Fitting a nanobody to a lipocalin-like domain

How does a binder cover aromatic rings while also satisfying the charged and polar groups between them? This site on a lipocalin-like domain-containing protein from Bacteroidota mixes tryptophan, tyrosine and phenylalanine with acidic side chains, across helices, strands and loops. Burying a ring is generally favorable, but burying a charge without a partner is costly.

The target sequence is: MKKLISTFLLTVLLPTFMFCQDATNQTSVKTKTGIIKIEGQWEQLNTAEDSGQTYLKNKEGVIIAVAQNAKKSYPFFDSTKSNDDNLTSFYTWDSDYYKENNFKTAKLKENKALEYIIWKYNDNKADNVFLFASTKNSFLNLLVYTNNWPEAEKIIFLEKTYKLNK

The starting nanobody is: QVQLVESGGGLVQAGGSLRLSCAASGRTFSTYRMGWFRQAPGKERDIVAAITPKVGKAYYADSVKGRFTISRDNAKNTVYLQMNSLKPEDTAVYYCNASSSPGPDPYAYTSWGQGTQVTVSS

The two are predicted to dock like this:
């Protein structure tokens, strides 16, 4: 039930938004192929129309980005290859872009059963840490960018976010 | 920013060939992935081909593999699409695209040309 639905906005203002905040403590992000839920309170900044990246910031100043796009929209997608091969191609599509532009990259973690790869590149200011995943008809791109979290915390956040939406 | 101008479209009979060119302006052409997309009337814009910035690895939609070749000349800031064995279903407006991979910069960028019409008659 949305606040806007209620001309009750005044009477729903306290109880319903309090129950929503306490019960969920989640931010929902609309992507091209569905909604992604993220734990915590995140202010949406902008969405890149072509890539579908939606950027968000929390009170701590941590930046995240979310994109979820149809697999067929990616030039590397090959319907004759396995999901694992296409996920590897998704990873190499973007990691090779940064390698070709002289940035250092690293694969941090791979989970074949859950169909995701975590990797990073360093932009000379901070690590950009990504979770790339394959869903049924989409690829998911999650990014966390901050110097405020150790790498292990970034990985835990990304995995938690992915699992919340699996 | 990169500004892109396509050329080389036109009318051709099925089985024929066309070569599309996309001239880019800007100092950073060699840092972008380049691609060709097409849009037929009443359809969404679809990927045709893409090429990586410097190694020049090419990717193709299944419908054009073996018939189309993407290439780039970083010295001339130009990307090309050689289209052979054209079919009526290749009829579309073809758009050149320059893009970077997503990152922390909210202004990570995609740029499009205005398009060039390709019409393949049977």

All structures and binding effects here are computed, and none has been measured. Numbering runs sequentially along each chain, without an antibody scheme. Each variant is made from the best design so far and compared with it.

What does K54L do in the binder's CDR2, where the lysine hydrogen-bonds through its backbone to the target's E100? Predicted affinity decreases. Leucine keeps that bond, but the binder's T31 and P106 lose their backbone bonds to the target's N101 and N46. A positive charge near the acidic E100 may help even without a salt bridge.

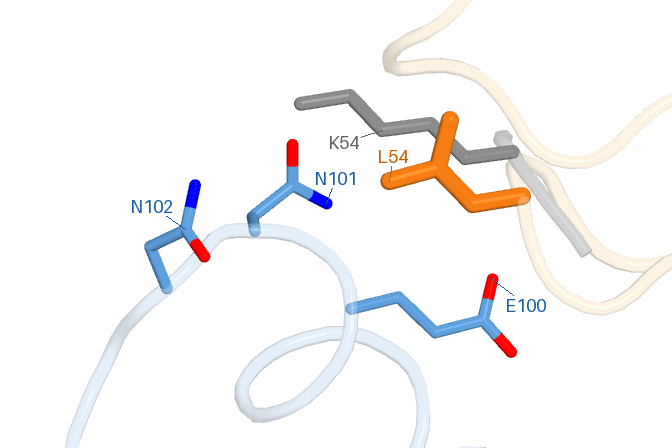
K54L beside the target's E100, N101 and N102, with the old side chain gray, the new one orange and target residues blue. In every panel, a dashed line is a polar contact in that particular model; a bond that most other predictions lack is treated as absent in the text.

How does R33V+Y59F+S100R fare? The binder's R33, in CDR1, forms a salt bridge with the target's D94, bonds to the backbone of W93 and lies against W93 and Y97. In CDR2, Y59 rests on the target's P75, F76 and W93, while S100 in CDR3 touches the target's Y97. The result is a large predicted loss, with no reliable model of the complex. The three substitutions cannot be judged separately here.

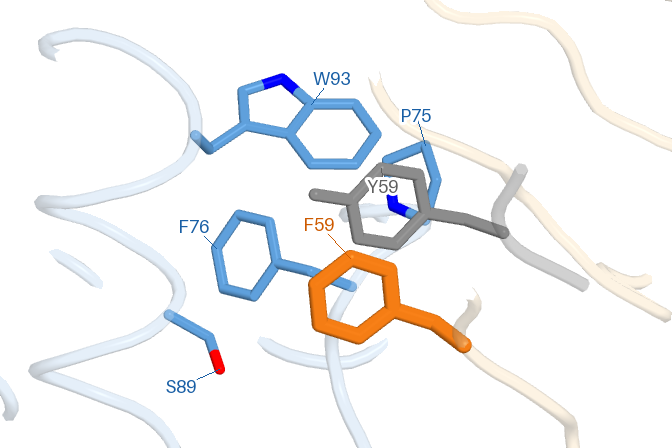
Y59F with the target's P75, F76, S89 and W93.

What about R33A alone, at the arginine that meets the target's W93, D94 and Y97? Computed binding goes down sharply, and the binder finds no convincing placement. Arginine probably suits this helix because it can lie along aromatic rings and pair with an acid at once. Alanine can reach neither.

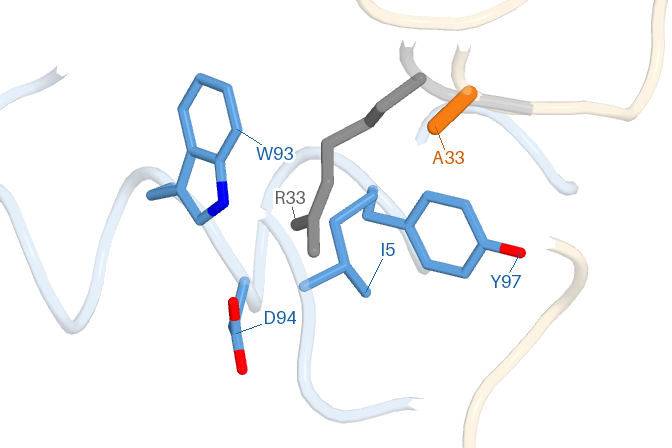
R33A with the target's W93, D94 and Y97.

What follows from G103S in CDR3, where glycine makes a backbone hydrogen bond to the target's Y55? It is predicted to be deleterious. That bond survives and the binder's I47 gains contact with the target's S73, but the binder's S101 loses its bonds to D94 and Y98, and its W112 the bond to D50. Glycine may allow a loop shape that serine disturbs.

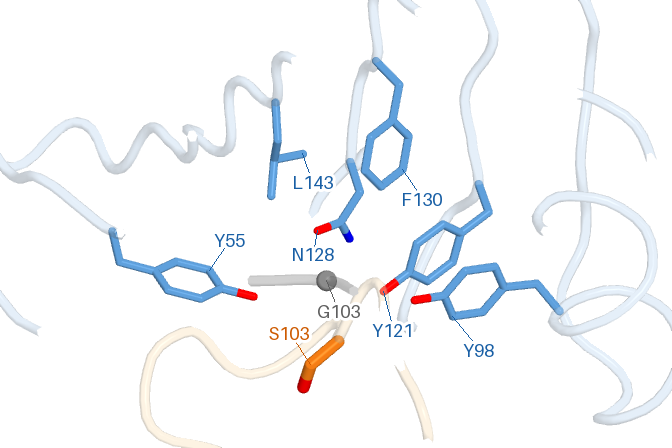
G103S among the target's Y55, Y98, Y121 and F130.

What happens with R33G+A50V+K54Y? Besides the arginine at the target's D94 and the lysine at its E100, this replaces a CDR2 alanine that sits against the target's P75 and W93. The modelled interaction gets much weaker, and no dependable structure emerges. Losing R33 could be enough to explain this, so little is learned about the other two positions.

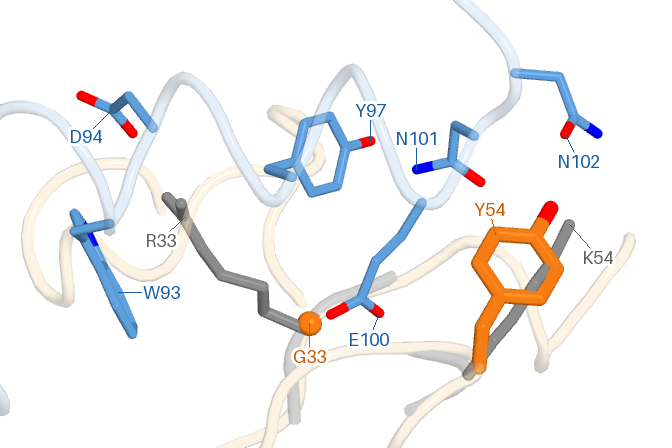
R33G and K54Y near the target's W93, D94, Y97 and E100, with the variant laid onto the earlier design's pose.

How does P53H affect CDR2, whose proline leans on the target's Y97? It brings a predicted loss. Histidine still touches Y97 and adds packing and hydrogen bonds with the target's E100 and N101. However, the binder's T31 and V55 lose their backbone bonds to N101 and E100, and its A50 leaves the target's W93. The new contacts seem to come at the expense of existing ones.

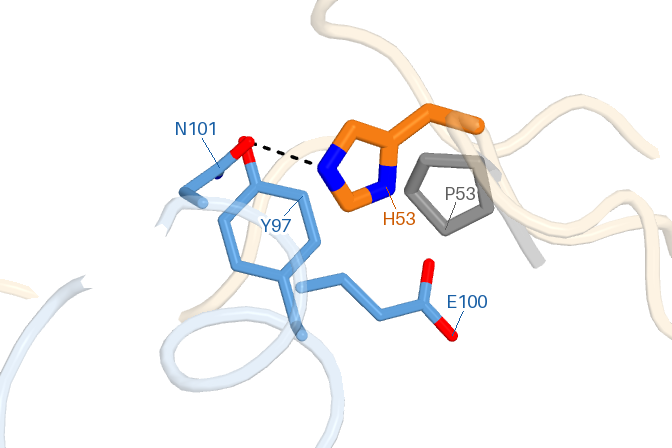
P53H against the target's Y97, E100 and N101.

What comes of Y107N, at a CDR3 tyrosine with no lasting contact with the target? Predicted affinity increases, and this becomes the best design so far. The asparagine only grazes the target's N46, so the contacts do not explain the gain.

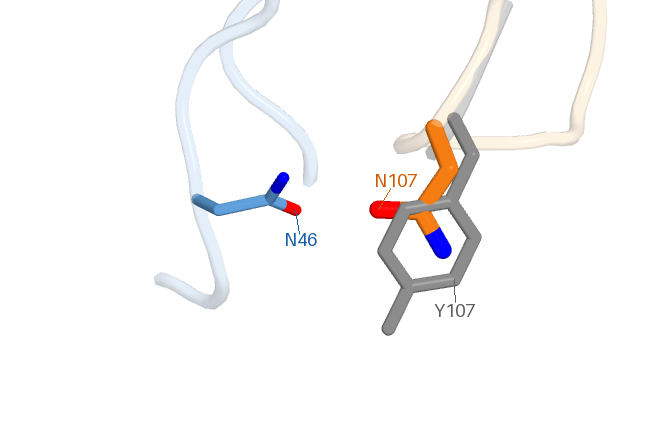
Y107N near the target's N46.

With N107 in place, what does R33H do to the arginine's hold on the target's W93, D94 and Y97? The predicted loss is large, and the complex cannot be modelled with confidence. Histidine offers a ring and hydrogen bonding, but it is shorter and usually uncharged. Like the alanine result, this suggests that the site needs arginine's reach and charge.

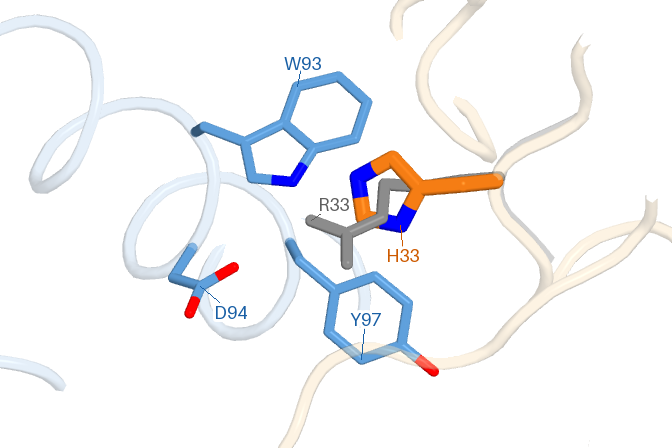
R33H with the target's W93, D94 and Y97.

What is the effect of P102N, at a CDR3 proline that touches the target's Q53 and bonds through its backbone to Y98? Computed binding falls steeply. Asparagine bonds to the target's Q53 and D94, but the Y98 bond goes. So do the bonds from the binder's T31, R33 and S101 to the target's N101, W93 and D94, respectively. Proline's rigid ring may hold the loop in a shape that favors its neighbors.

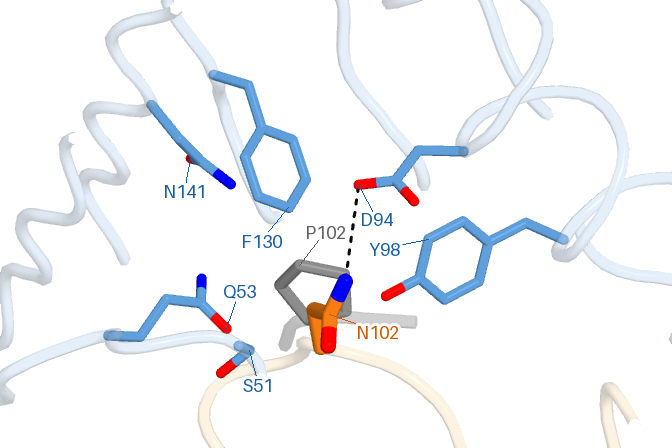
P102N among the target's Q53, D94, Y98 and F130.

How does A50L+P104T+P106S turn out? The binder's A50 is the small residue by the target's P75. In CDR3, P104 rests on the target's N128 and Y145, and P106 lies against N46 and Y55, with a backbone bond to N46. The combination is predicted to be strongly deleterious and yields no trustworthy complex. Crowding at position 50 or a looser CDR3 could contribute, but neither is isolated.

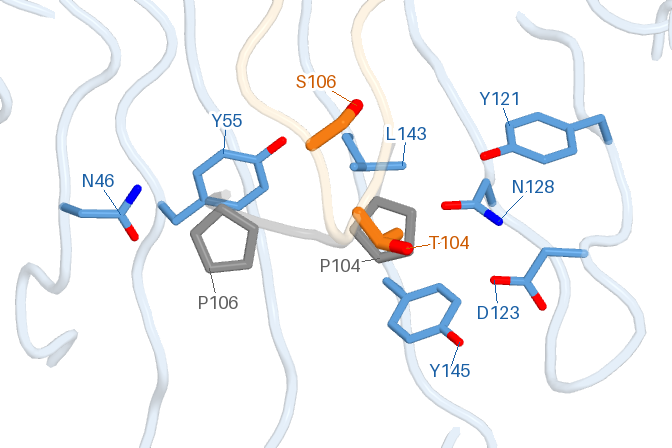
P104T and P106S near the target's N46, Y55, N128 and Y145.

What does K54I make of the lysine's backbone bond to the target's E100? The modelled interaction gets weaker. Isoleucine keeps the bond and adds packing against E100, yet the binder's T31 again loses its bond to the target's N101. Two nonpolar replacements now agree, which suggests that lysine's charge or flexibility is useful here.

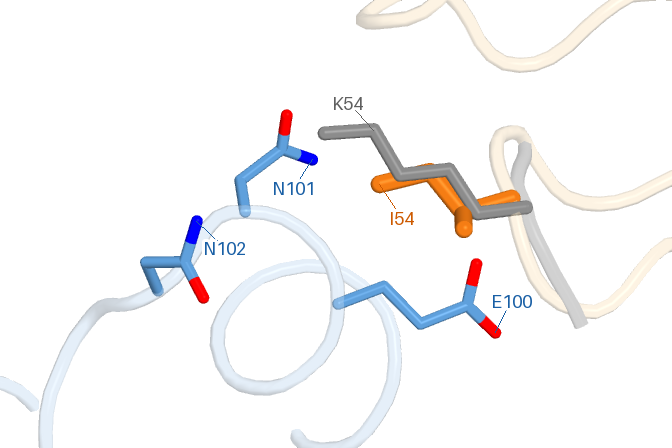
K54I beside the target's E100, N101 and N102.

What about Y59I, at the binder's tyrosine that covers the target's P75, F76 and W93? Predicted affinity decreases greatly, and no credible binding position is found. Isoleucine is hydrophobic, but its branched shape probably cannot replace a broad, flat ring against proline and aromatic side chains.

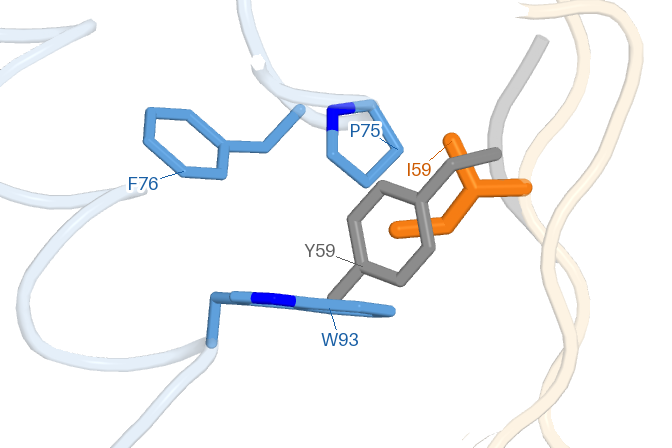
Y59I with the target's P75, F76 and W93.

Does anything change with D105N, at a CDR3 aspartate that only brushes the target's Y55? Computed binding goes down. Asparagine makes similarly faint contact with the target's Y55 and Y121. Elsewhere the binder's P102 gains contact with the target's S51, while its T110 loses a hydrogen bond to D50. These shifts give no clear reason for the result.

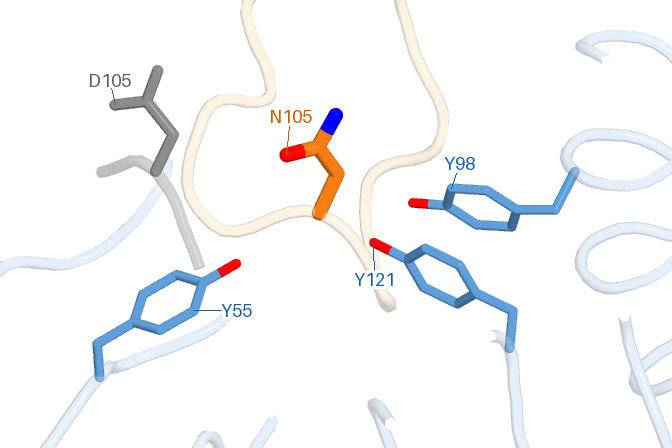
D105N near the target's Y55, Y98 and Y121, with the old binder laid onto the new pose.

How does CDR2 respond to A50T+V55N+Y59E? The binder's A50 and Y59 both meet the target's P75 region, and its V55 lies against E100 and bonds to it through the backbone. There is a large predicted loss, without a reliable structure. Replacing the ring with an acid on a nonpolar patch is a plausible cause, given Y59I, though the other substitutions may contribute.

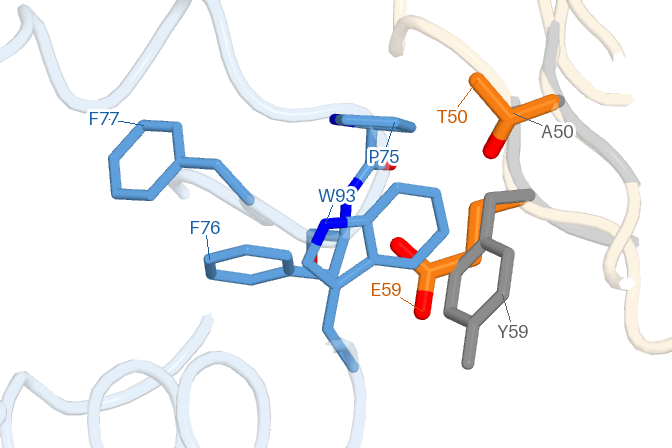
Y59E and A50T near the target's P75, F76 and W93, with the variant laid onto the earlier design's pose.

What does S99F do in CDR3, where serine scarcely reaches the target's Y97? It is predicted to be beneficial and is carried forward with N107. Phenylalanine settles against the target's P75 and W93, the patch that the binder's Y59 also covers. The binder's P53 and K54 gain contacts with the target's E100, although its S101 loses bonds to D94 and Y98 and its D62 a bond to S79. Added nonpolar burial probably outweighs those losses.

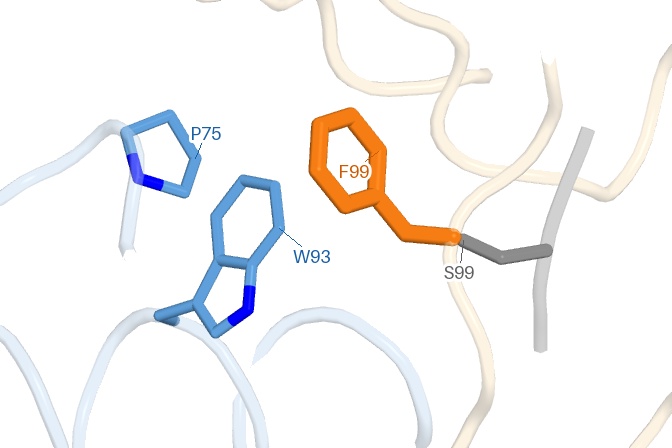
S99F against the target's P75 and W93.

Where does V55T+P102N+P104R lead? In the best design so far, the binder's V55 touches the target's E100, P102 nestles against D94, Y98 and F130, and P104 rests on N128 and Y145. Predicted affinity decreases. Threonine bonds to the target's E100, asparagine and arginine both bond to its Y121, and arginine also lies on Y55 and forms a salt bridge with D123. These polar links apparently fail to repay the packing given up, though no single substitution can be blamed.

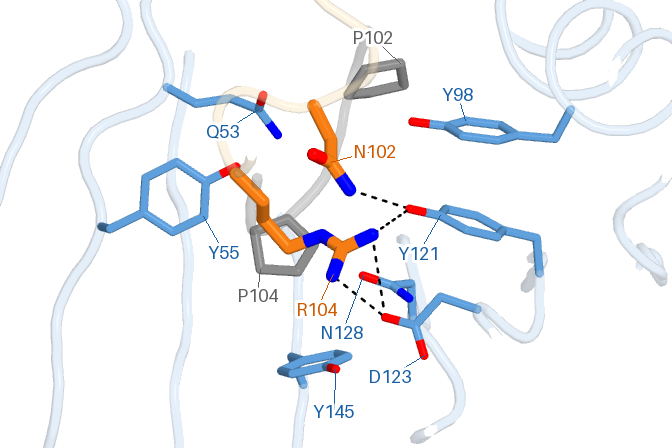
P104R and P102N among the target's Y55, Y98, Y121, D123 and Y145.

And P102N alone in the F99 design, where the proline meets the target's D94, Y98 and F130? The modelled interaction gets weaker, though by less than in the earlier design. Asparagine bonds to the target's Q53, D94 and Y98 and still touches F130, while the binder's S100 trades its bond to D50 for one to S51. In both settings, proline's shape seems to be worth more than extra hydrogen bonds.

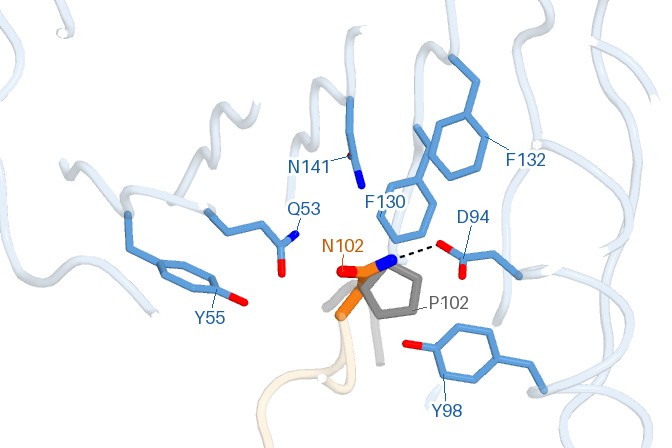
P102N with the target's Q53, D94, Y98 and F130.

What results from S100P+S101V+P104R in CDR3? The binder's S100 bonds to the target's D50 and touches S51, S101 lies against Y97, and P104 rests on N128 and Y145. This is a predicted gain, and all three are kept. The new proline covers the target's D50 and S51, while valine stays on Y97 and, like the binder's G103, gains a backbone bond to Q53. Arginine now lies along the target's I63 and Y145, with a backbone bond to N128 and no salt bridge. The loop may be better shaped to meet the strands, but the credit belongs to the group.

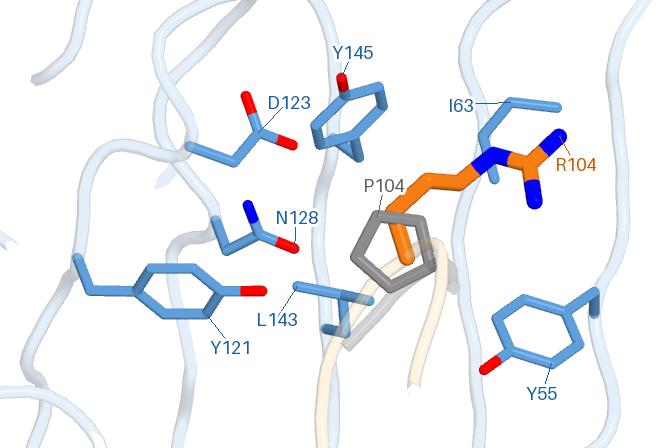
P104R among the target's I63, N128 and Y145.

The best design overall carries S99F+S100P+S101V+P104R+Y107N, all in CDR3. Its predicted binding is far stronger than that of the start, and its interface is modelled with confidence.

Its sequence is: QVQLVESGGGLVQAGGSLRLSCAASGRTFSTYRMGWFRQAPGKERDIVAAITPKVGKAYYADSVKGRFTISRDNAKNTVYLQMNSLKPEDTAVYYCNAFPVPGRDPNAYTSWGQGTQVTVSS

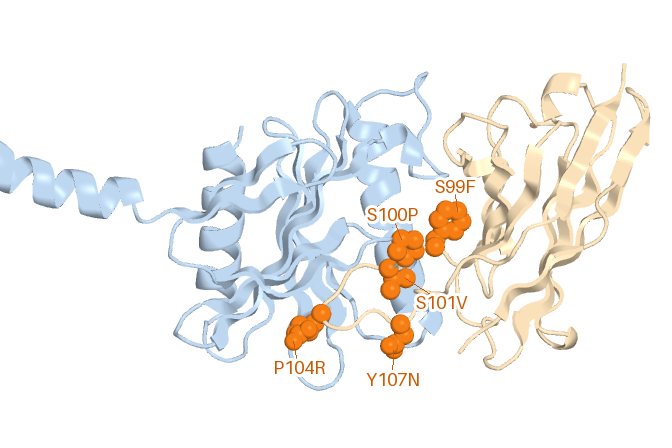
The final complex, with the target pale blue, the binder pale orange and side chains that differ from the start as orange spheres.

So what does this target want from a binder? The predictions favor arginine at position 33, pairing with the target's D94 and lying along W93 and Y97. They favor aromatic rings at binder positions 59 and 99 over the target's P75 and W93, and lysine at 54 beside the target's E100. In CDR3 they favor proline at 102 and glycine at 103, whose backbones bond to the target's Y98, Q53 and Y55. P100, V101 and R104 are supported only as a set, and the preferences for D105 and N107 remain unexplained.

The predictions argue against shortening the binder's R33, removing the ring of Y59, or putting an aliphatic residue in place of K54. They also warn against exchanging P53 or P102 for a polar side chain, since new hydrogen bonds there come with the loss of others.